Scientist: A tryptophan near the start of the target's chain catches my eye. It sits on a strand, and our binder reaches it from two of its helices. The target is a PIN domain-containing protein, from a family in which many members cut RNA. Its sequence, possibly one domain of the full protein, is:
Target: MSWHHIADTGLFVAMGQPSNHRYQAVRRFARRNDITFVLPERVYEELTIDEPDVEAPPIDAAIDEGWTTVAAPLEFSEPVVSWVMDGVQRYIANADDRPADEVERADAALAALAAQHLSAGTATDVYIYTTDIAAGEGAETVLASEGYGDSVTFVNGFRFIEDLVAGDS
The binder is an 83-residue minibinder, and this is the working design we begin with:
Starting binder: PTIPERIRAAYANDNPFDVMAMANSISDDIDQVPKGEYAPTRELLEALIRKWKPVLRKTKDQDEKTAIVRILTIAQGMIKQLQ

Predicted starting complex, target first:
Amino acid sequence: MSWHHIADTGLFVAMGQPSNHRYQAVRRFARRNDITFVLPERVYEELTIDEPDVEAPPIDAAIDEGWTTVAAPLEFSEPVVSWVMDGVQRYIANADDRPADEVERADAALAALAAQHLSAGTATDVYIYTTDIAAGEGAETVLASEGYGDSVTFVNGFRFIEDLVAGDS
Amino acid sequence: PTIPERIRAAYANDNPFDVMAMANSISDDIDQVPKGEYAPTRELLEALIRKWKPVLRKTKDQDEKTAIVRILTIAQGMIKQLQ
């Protein structure tokens, strides 16, 4: 039984820098349960934004500490990876009332990575942690249409962090 | 109560928030399980997982989903420690 925990940058933004008690709660959870959060490469690439007034989320710190990693690039040689990415982009576009070509591929990359792991048989269960509700609901919906509905769960990143902090009283 | 008794009590409970709190508490003490009890303790944790995975699939409420994900992740973490 192999359980994969896929996260976006929004989870790391919500937890704050390493001195923040929210960051420390998530790290403790990961270490205690021997899990490693995985970010899609395209999601990680978005963090190289040259925005001088924006503090980078603590993903590099989490990688250095050993409880977070970046996945290899998506393998579009697997048709389900492309189908899921396109499907989630359409879902987000409909949810936001926007053309699909205006939805960033990084927003659908969580679901595409889940599809890749599930179709390759390297994961039996995937949890997708995001603060973007359209992306998370889209991932569940599209992956279910490909037969993976029993294997994927959208976890709201804000609720997850709040629950961990409340339990640490 | 013993660790196995606490896991059985968690298994009998149908409230995911209570079960998540029980699992978290049991996890704090999992290192107290004697090696000779590893296999039967893993079997109880596997039963807890088998109970809650189908519930997770049908749950729409995000607070309940988060609690169930924590139940499953904590139980799996304990199973890994009892190898």
How far can we trust what you say about each mutant?

Colleague: Only as computation. A structure prediction model supplies the poses, and its judgement of the interface, not a laboratory measurement, sorts the mutants. Whether any of them really binds is unknown. As for your tryptophan, it is the target's Trp3, and the binder's Ile49, Leu72 and Gln76 all pack against it.

Scientist: Start with the binder's Leu56, on helix 3. Would Leu56His improve our predicted hit?

Colleague: No, a setback is predicted. Leu56 packs on the target's Thr153, and His56 still does. Around it, the binder's Gln62 loses its packing on Phe154 and bonds to Asn156 itself instead of that residue's backbone, while Ser27 drops one hydrogen bond to Arg32. Histidine's greater polarity may suit this contact less than leucine's greasy side chain. The working design keeps Leu56.

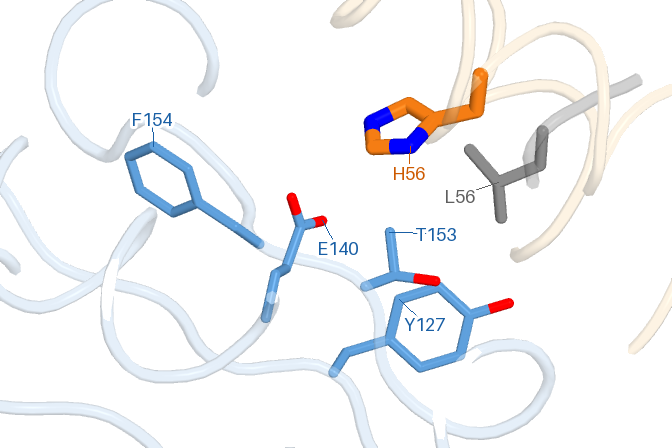
Close-up of Leu56His, with the old side chain in gray, the new one in orange and the target's Tyr127, Glu140, Thr153 and Phe154 in blue. Only one of the repeated predictions is pictured each time, with dashes for its possible hydrogen bonds; the description keeps to bonds found in a majority of the models.

Scientist: Same position, larger ring: Leu56Tyr. Suppose I say it impairs recognition of the target. True?

Colleague: True, and the predicted loss is large. Tyr56 keeps the packing on Thr153 and adds hydrogen bonds to Glu140 and to the backbone of Phe154. But the binder's Lys65 loses its salt bridge with that same Glu140, and Gln62 again lets go of Phe154 and the backbone of Asn156. Tyrosine's neutral hydroxyl is probably a poor replacement for lysine's positive charge beside Glu140. Leu56 stays.

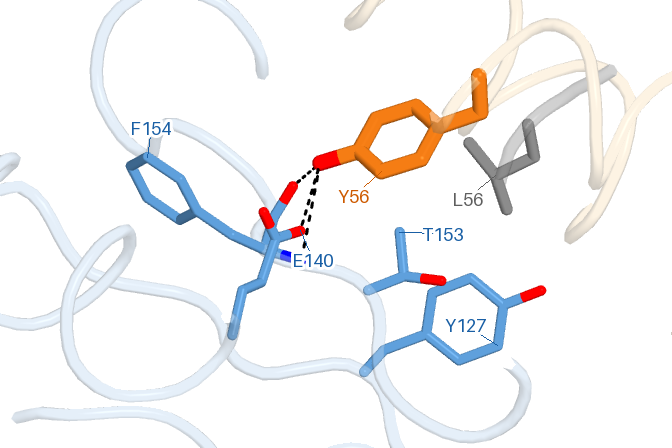
Close-up of Leu56Tyr with the target's Tyr127, Glu140, Thr153 and Phe154.

Scientist: On to your tryptophan contact. What do you expect from Leu72Phe, on helix 4?

Colleague: Weaker binding, likely. Leu72 packs on the target's Trp3, and so does Phe72. The only other change is a gain, with the binder's Met20 now packing on Asp163. The contacts therefore don't explain the drop; perhaps the bulkier ring simply fits less well. We go on with Leu72.

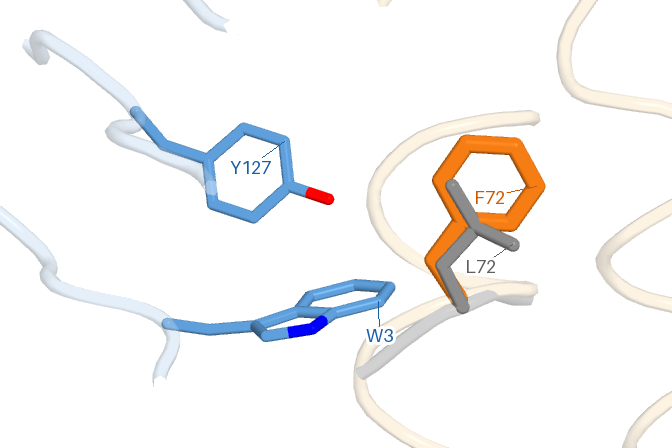
Close-up of Leu72Phe with the target's Trp3 and Tyr127.

Scientist: Met20 is on helix 2, at the edge of the site. Does Met20Tyr make the binder better?

Colleague: Probably not; it looks worse in the predictions. Met20 only grazes the target's Asp163, and Tyr20 makes no steady contact at all. Nearby, the binder's Thr66 trades packing on Asp163 for a hydrogen bond to it and picks up Arg159, Asn24 gains a hydrogen bond to Arg32, and Arg70 loses Leu164. Tyrosine's extra size may be hard to place here. Met20 remains.

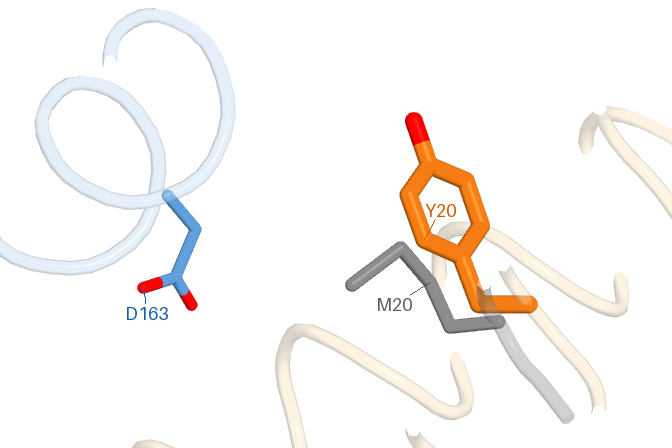
Close-up of Met20Tyr with the target's Asp163.

Scientist: Also on helix 2, Ser27 hydrogen-bonds to the target's Arg32 through both its backbone and its side chain. What does Ser27Thr do to binding strength?

Colleague: Predicted strength is about the same. That is surprising, because Thr27 has only a marginal contact with Arg32 and both hydrogen bonds disappear. Threonine does keep a hydroxyl, which may soften the change, but the contacts alone would suggest a loss. With no gain to bank, Ser27 stays.

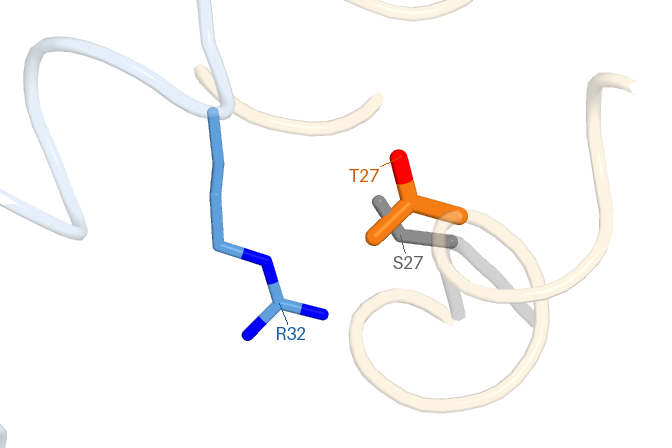
Close-up of Ser27Thr with the target's Arg32.

Scientist: Now the middle of helix 4, where Thr66 packs on the target's Phe160 and Asp163. Would Thr66Val improve the predicted hit?

Colleague: Yes, an improvement is predicted. Val66 keeps both of those contacts and adds packing on Arg159. The two side chains are similar in size, so the likely benefit is that valine puts a fully greasy surface against Phe160 where threonine has a hydroxyl. This substitution is carried forward, so the working design now has Val66.

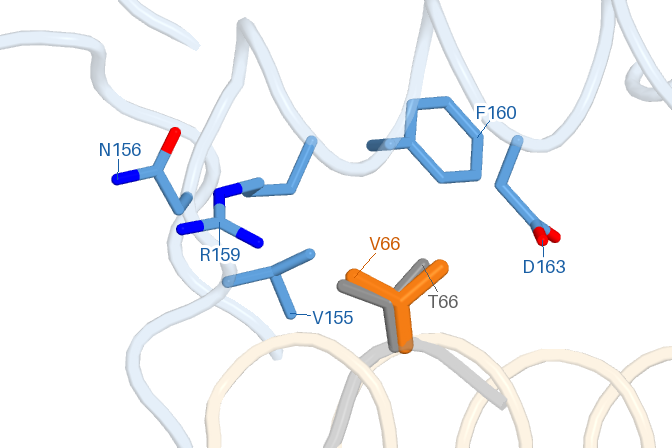
Close-up of Thr66Val with the target's Val155, Asn156, Arg159, Phe160 and Asp163.

Scientist: With Val66 in place, consider Gln62Arg, one turn earlier on the same helix. Does it impair recognition?

Colleague: Not so; recognition is predicted to improve. Gln62 packs on the target's Asn156 and hydrogen-bonds to its backbone. Arg62 gives that up, packs on Ile133 and forms a salt bridge with Glu137. Elsewhere the binder's Asp63 gains packing on Arg159, Val66 swaps Asp163 for Val155, and Val69 reaches Thr153, though Arg70 loses its salt bridge with Asp163. The new pairing of opposite charges with Glu137 is the plausible reason. Arg62 joins Val66 in the working design.

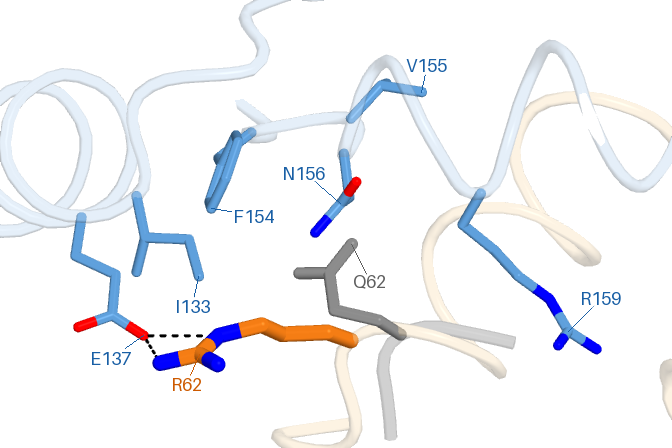
Close-up of Gln62Arg with the target's Ile133, Glu137, Phe154, Val155, Asn156 and Arg159.

Scientist: Near the end of helix 4, Gln81 hydrogen-bonds to the backbone of the target's Arg32. What should we expect from Gln81Asp?

Colleague: Roughly unchanged binding, by the predictions. Asp81 loses the hydrogen bond and only grazes Arg32. That bond probably contributes little, and the aspartate's negative charge finds no firm partner in its place. Gln81 stays.

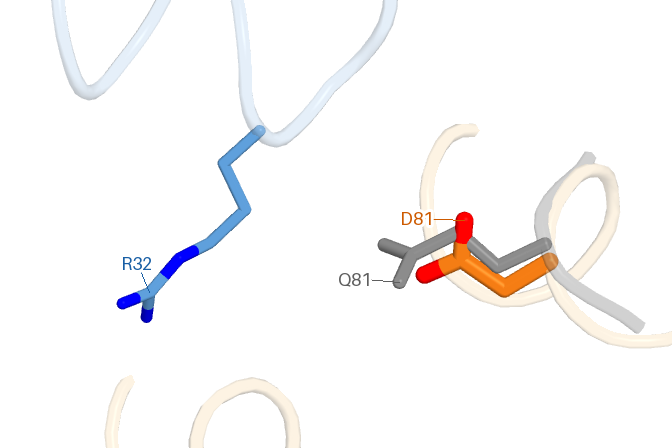
Close-up of Gln81Asp with the target's Arg32.

Scientist: Back to Trp3, from helix 3 this time. Does Ile49Arg make the binder better?

Colleague: Probably not; it is predicted to be worse. Both Ile49 and Arg49 pack on the target's Trp3, while the binder's Lys80 exchanges its packing on Asp34 for a salt bridge with it. So the contact survives but its character changes: a charged side chain is likely a poorer partner for the tryptophan's greasy ring than isoleucine is. We keep Ile49.

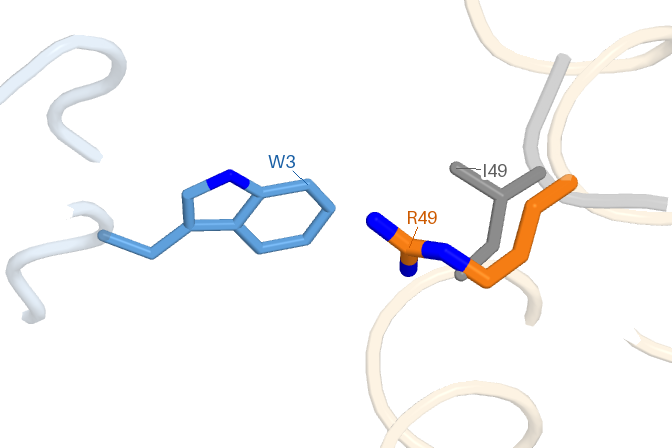
Close-up of Ile49Arg with the target's Trp3.

Scientist: Val66 now touches the target's Val155, Asn156, Arg159 and Phe160. What is the impact of Val66Trp on binding strength?

Colleague: It decreases, and the predicted drop is large. Trp66 holds on to Val155 and Phe160 and gains both packing and a hydrogen bond with Asp163, but it loses Asn156 and Arg159. The binder's Asp63 also loses Arg159, and Lys65 and Val69 both lose Thr153, against one new salt bridge from Arg57 to Asp150. Tryptophan is probably too big for this spot. Val66 remains.

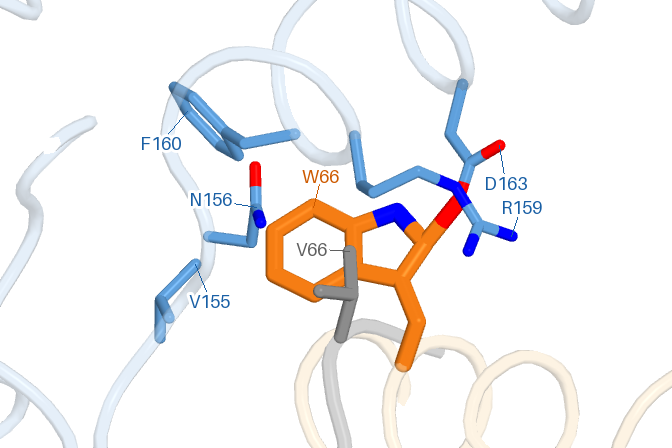
Close-up of Val66Trp with the target's Val155, Asn156, Arg159, Phe160 and Asp163.

Scientist: Phe17, on helix 2, has no steady contact with the target. Would Phe17Ile improve the predicted hit?

Colleague: No, a setback is predicted. Ile17 doesn't touch the target either, yet contacts shift elsewhere: the binder's Lys65 and Val69 lose Thr153, and Val66 trades Val155 for Asp163. Phe17 may matter to the binder's own packing, which the smaller isoleucine would weaken, but the contacts can't show that. Phe17 stays.

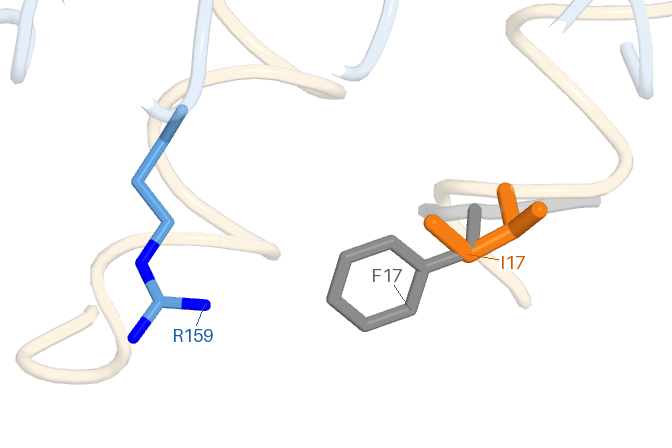
Close-up of Phe17Ile with the target's Arg159.

Scientist: Lys65, on helix 4, makes a salt bridge with the target's Glu140 and packs on Thr153. Does Lys65Ile impair recognition?

Colleague: True, it is predicted to, and badly. The model can't settle on a reliable placement for this mutant, so there are no new contacts to interpret. What is certain is that isoleucine has no charge to offer Glu140, and losing that pairing is a likely part of the damage. Lys65 is retained.

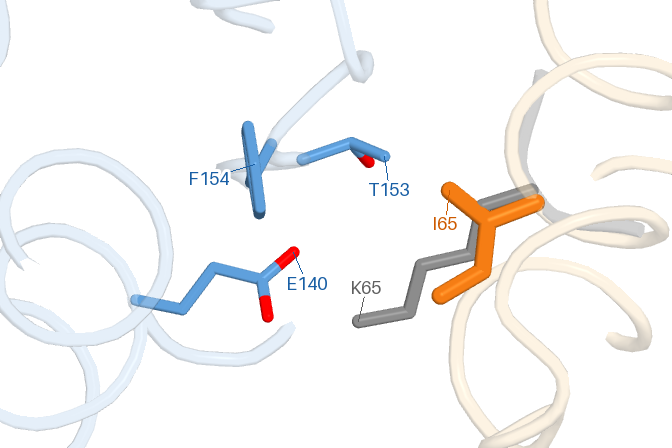
Close-up of Lys65Ile, the mutant laid onto the earlier design's pose, with the target's Glu140, Thr153 and Phe154.

Scientist: Further along helix 4, Gly77 just brushes the target's Asn33. What do you expect from Gly77Leu?

Colleague: Much weaker binding, in the predictions. Leu77 does pack on Asn33, but the whole pose shifts. The binder's Asp63 loses Arg159, Lys65 loses Thr153 and Val66 loses Val155. Glycine has no side chain, so leucine's bulk probably pushes the helix away from where it sits best. Gly77 stays.

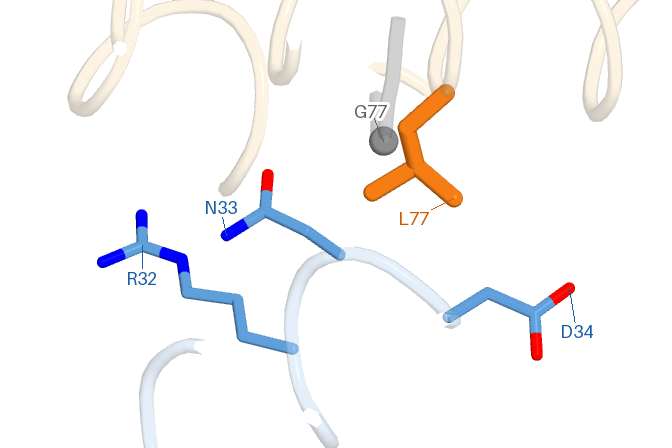
Close-up of Gly77Leu with the target's Arg32, Asn33 and Asp34.

Scientist: Near the end of helix 3, Arg57 packs on the target's Asp150. Does Arg57Pro make the binder better?

Colleague: Probably not; it looks unchanged in the predictions. Pro57 still packs on Asp150, the binder's Lys53 gains packing on Trp3, and Val66 loses Val155. In the current pose Arg57 makes no salt bridge with Asp150, so its charge is perhaps not doing much. Arg57 is kept.

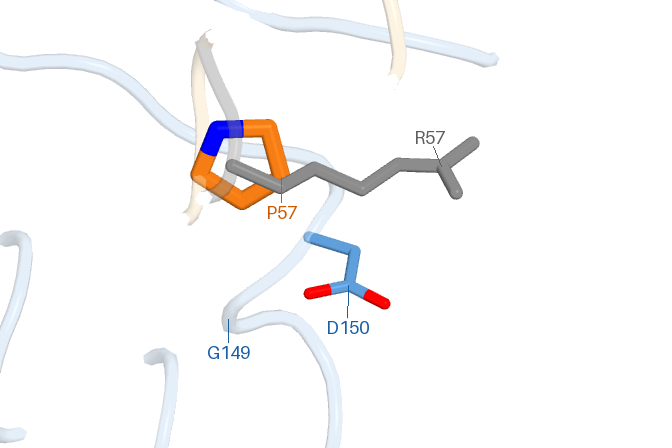
Close-up of Arg57Pro with the target's Gly149 and Asp150.

Scientist: Return to Ser27, which in the current pose only grazes the target's Arg32. What does Ser27Ala do to binding strength?

Colleague: Predicted strength decreases. Ala27 has no steady contact with the target. The binder's Met20 gains Asp163, but Val66 trades Val155 for Asp163, Lys65 and Val69 lose Thr153, and Arg62 comes close to Arg159, which carries the same charge. Alanine lacks the hydroxyl that serine and threonine share, which may be why it fares worse than threonine did. Ser27 stays.

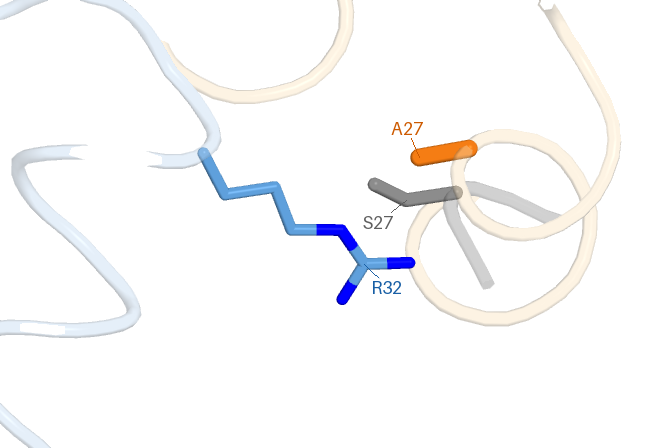
Close-up of Ser27Ala with the target's Arg32.

Scientist: Arg70, on helix 4, packs on the target's Phe29, Phe160 and Leu164 and hydrogen-bonds to the backbone of Asp163. Would Arg70Ile improve the predicted hit?

Colleague: Yes, an improvement is predicted. Ile70 gives up the hydrogen bond but keeps all three greasy neighbors and packs on Asp163 as well. The binder's Met20 also gains Asp163, while Lys80 loses its packing on Asp34. Isoleucine is probably the better match for a patch made of two phenylalanines and a leucine. Ile70 enters the working design beside Val66 and Arg62.

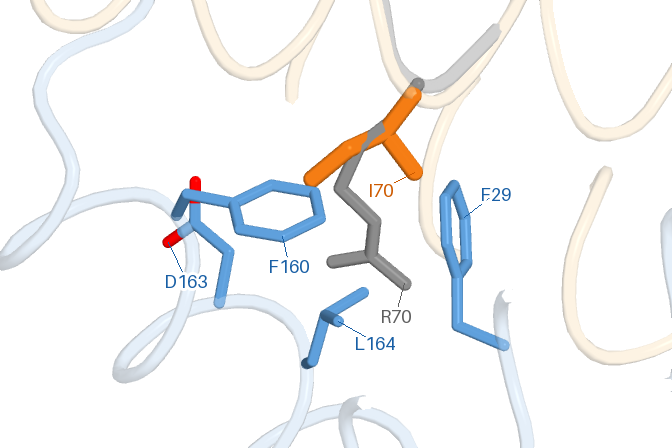
Close-up of Arg70Ile with the target's Phe29, Phe160, Asp163 and Leu164.

Scientist: One turn on, Thr73 packs on the target's Phe29, Asn33 and Ile35. Does Thr73Leu impair recognition?

Colleague: Not according to the predictions; recognition stays steady. Leu73 keeps Phe29 and Ile35, loses Asn33, and gains Trp3 and His5. Against that, the binder's Lys65 and Val69 lose Thr153, and Lys80 swaps its hydrogen bond to Asp34's backbone for a salt bridge with Asp34. The larger greasy surface seems to be offset by those losses. Thr73 stays.

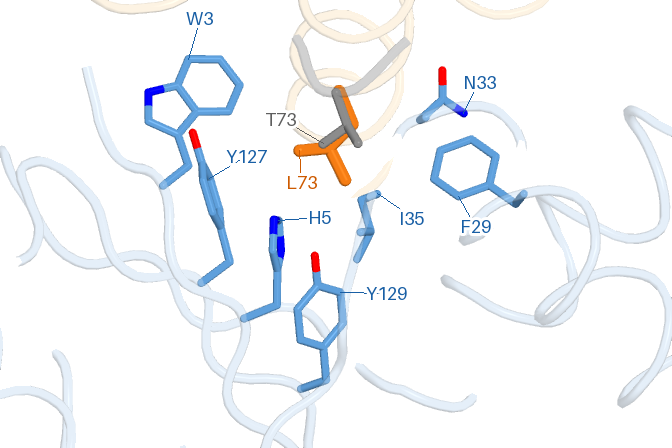
Close-up of Thr73Leu with the target's Trp3, His5, Phe29, Asn33, Ile35, Tyr127 and Tyr129.

Scientist: So where does the working design end up?

Colleague: With three substitutions, Thr66Val, Gln62Arg and Arg70Ile, all on helix 4. It is the best of the series and is predicted to be far better than the starting binder, with a confidently modelled interface.
Final binder: PTIPERIRAAYANDNPFDVMAMANSISDDIDQVPKGEYAPTRELLEALIRKWKPVLRKTKDRDEKVAIVIILTIAQGMIKQLQ

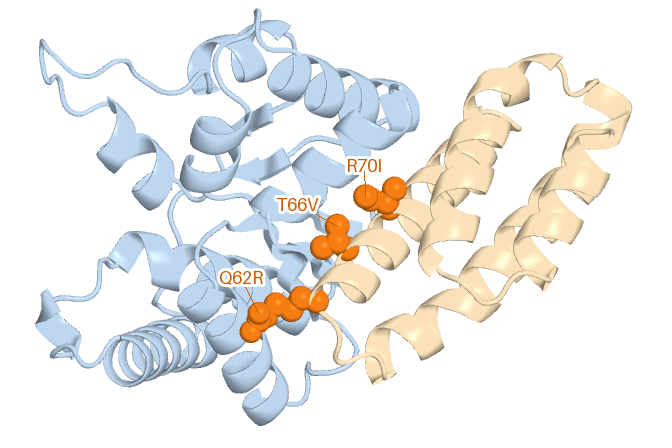
The whole final complex, with the target in pale blue, the binder in pale orange and the side chains that differ from the start as orange spheres.

Scientist: What, then, does this target want from a binder?

Colleague: The predictions favor a helix like helix 4 carrying most of the interface, with side chains matched to what they face. Position 66 wants something greasy and compact against Phe160 and Val155: valine beats threonine, and tryptophan does badly. Position 70 favors isoleucine over arginine, beside Phe29, Phe160 and Leu164.

Scientist: And the charged positions?

Colleague: Put positive charge where the target is acidic. Arginine at 62 pairs with Glu137, and lysine at 65 pairs with Glu140; replacing that lysine with isoleucine is very costly. Charge for its own sake doesn't help, since arginine at 49, against Trp3, is predicted to be worse than isoleucine.

Scientist: What should we avoid?

Colleague: Avoid adding bulk where the fit is already close. Leucine at 77 shifts the pose, and leucine remains the best choice tried at both 56, by Thr153, and 72, by Trp3. Keep Met20 and Phe17 too, though the reasons there are less clear. At 27, serine and threonine look equal and alanine worse, so a hydroxyl seems worth keeping. Positions 57, 73 and 81 tolerate the single change tried at each, which makes them less pressing but doesn't show that they accept anything.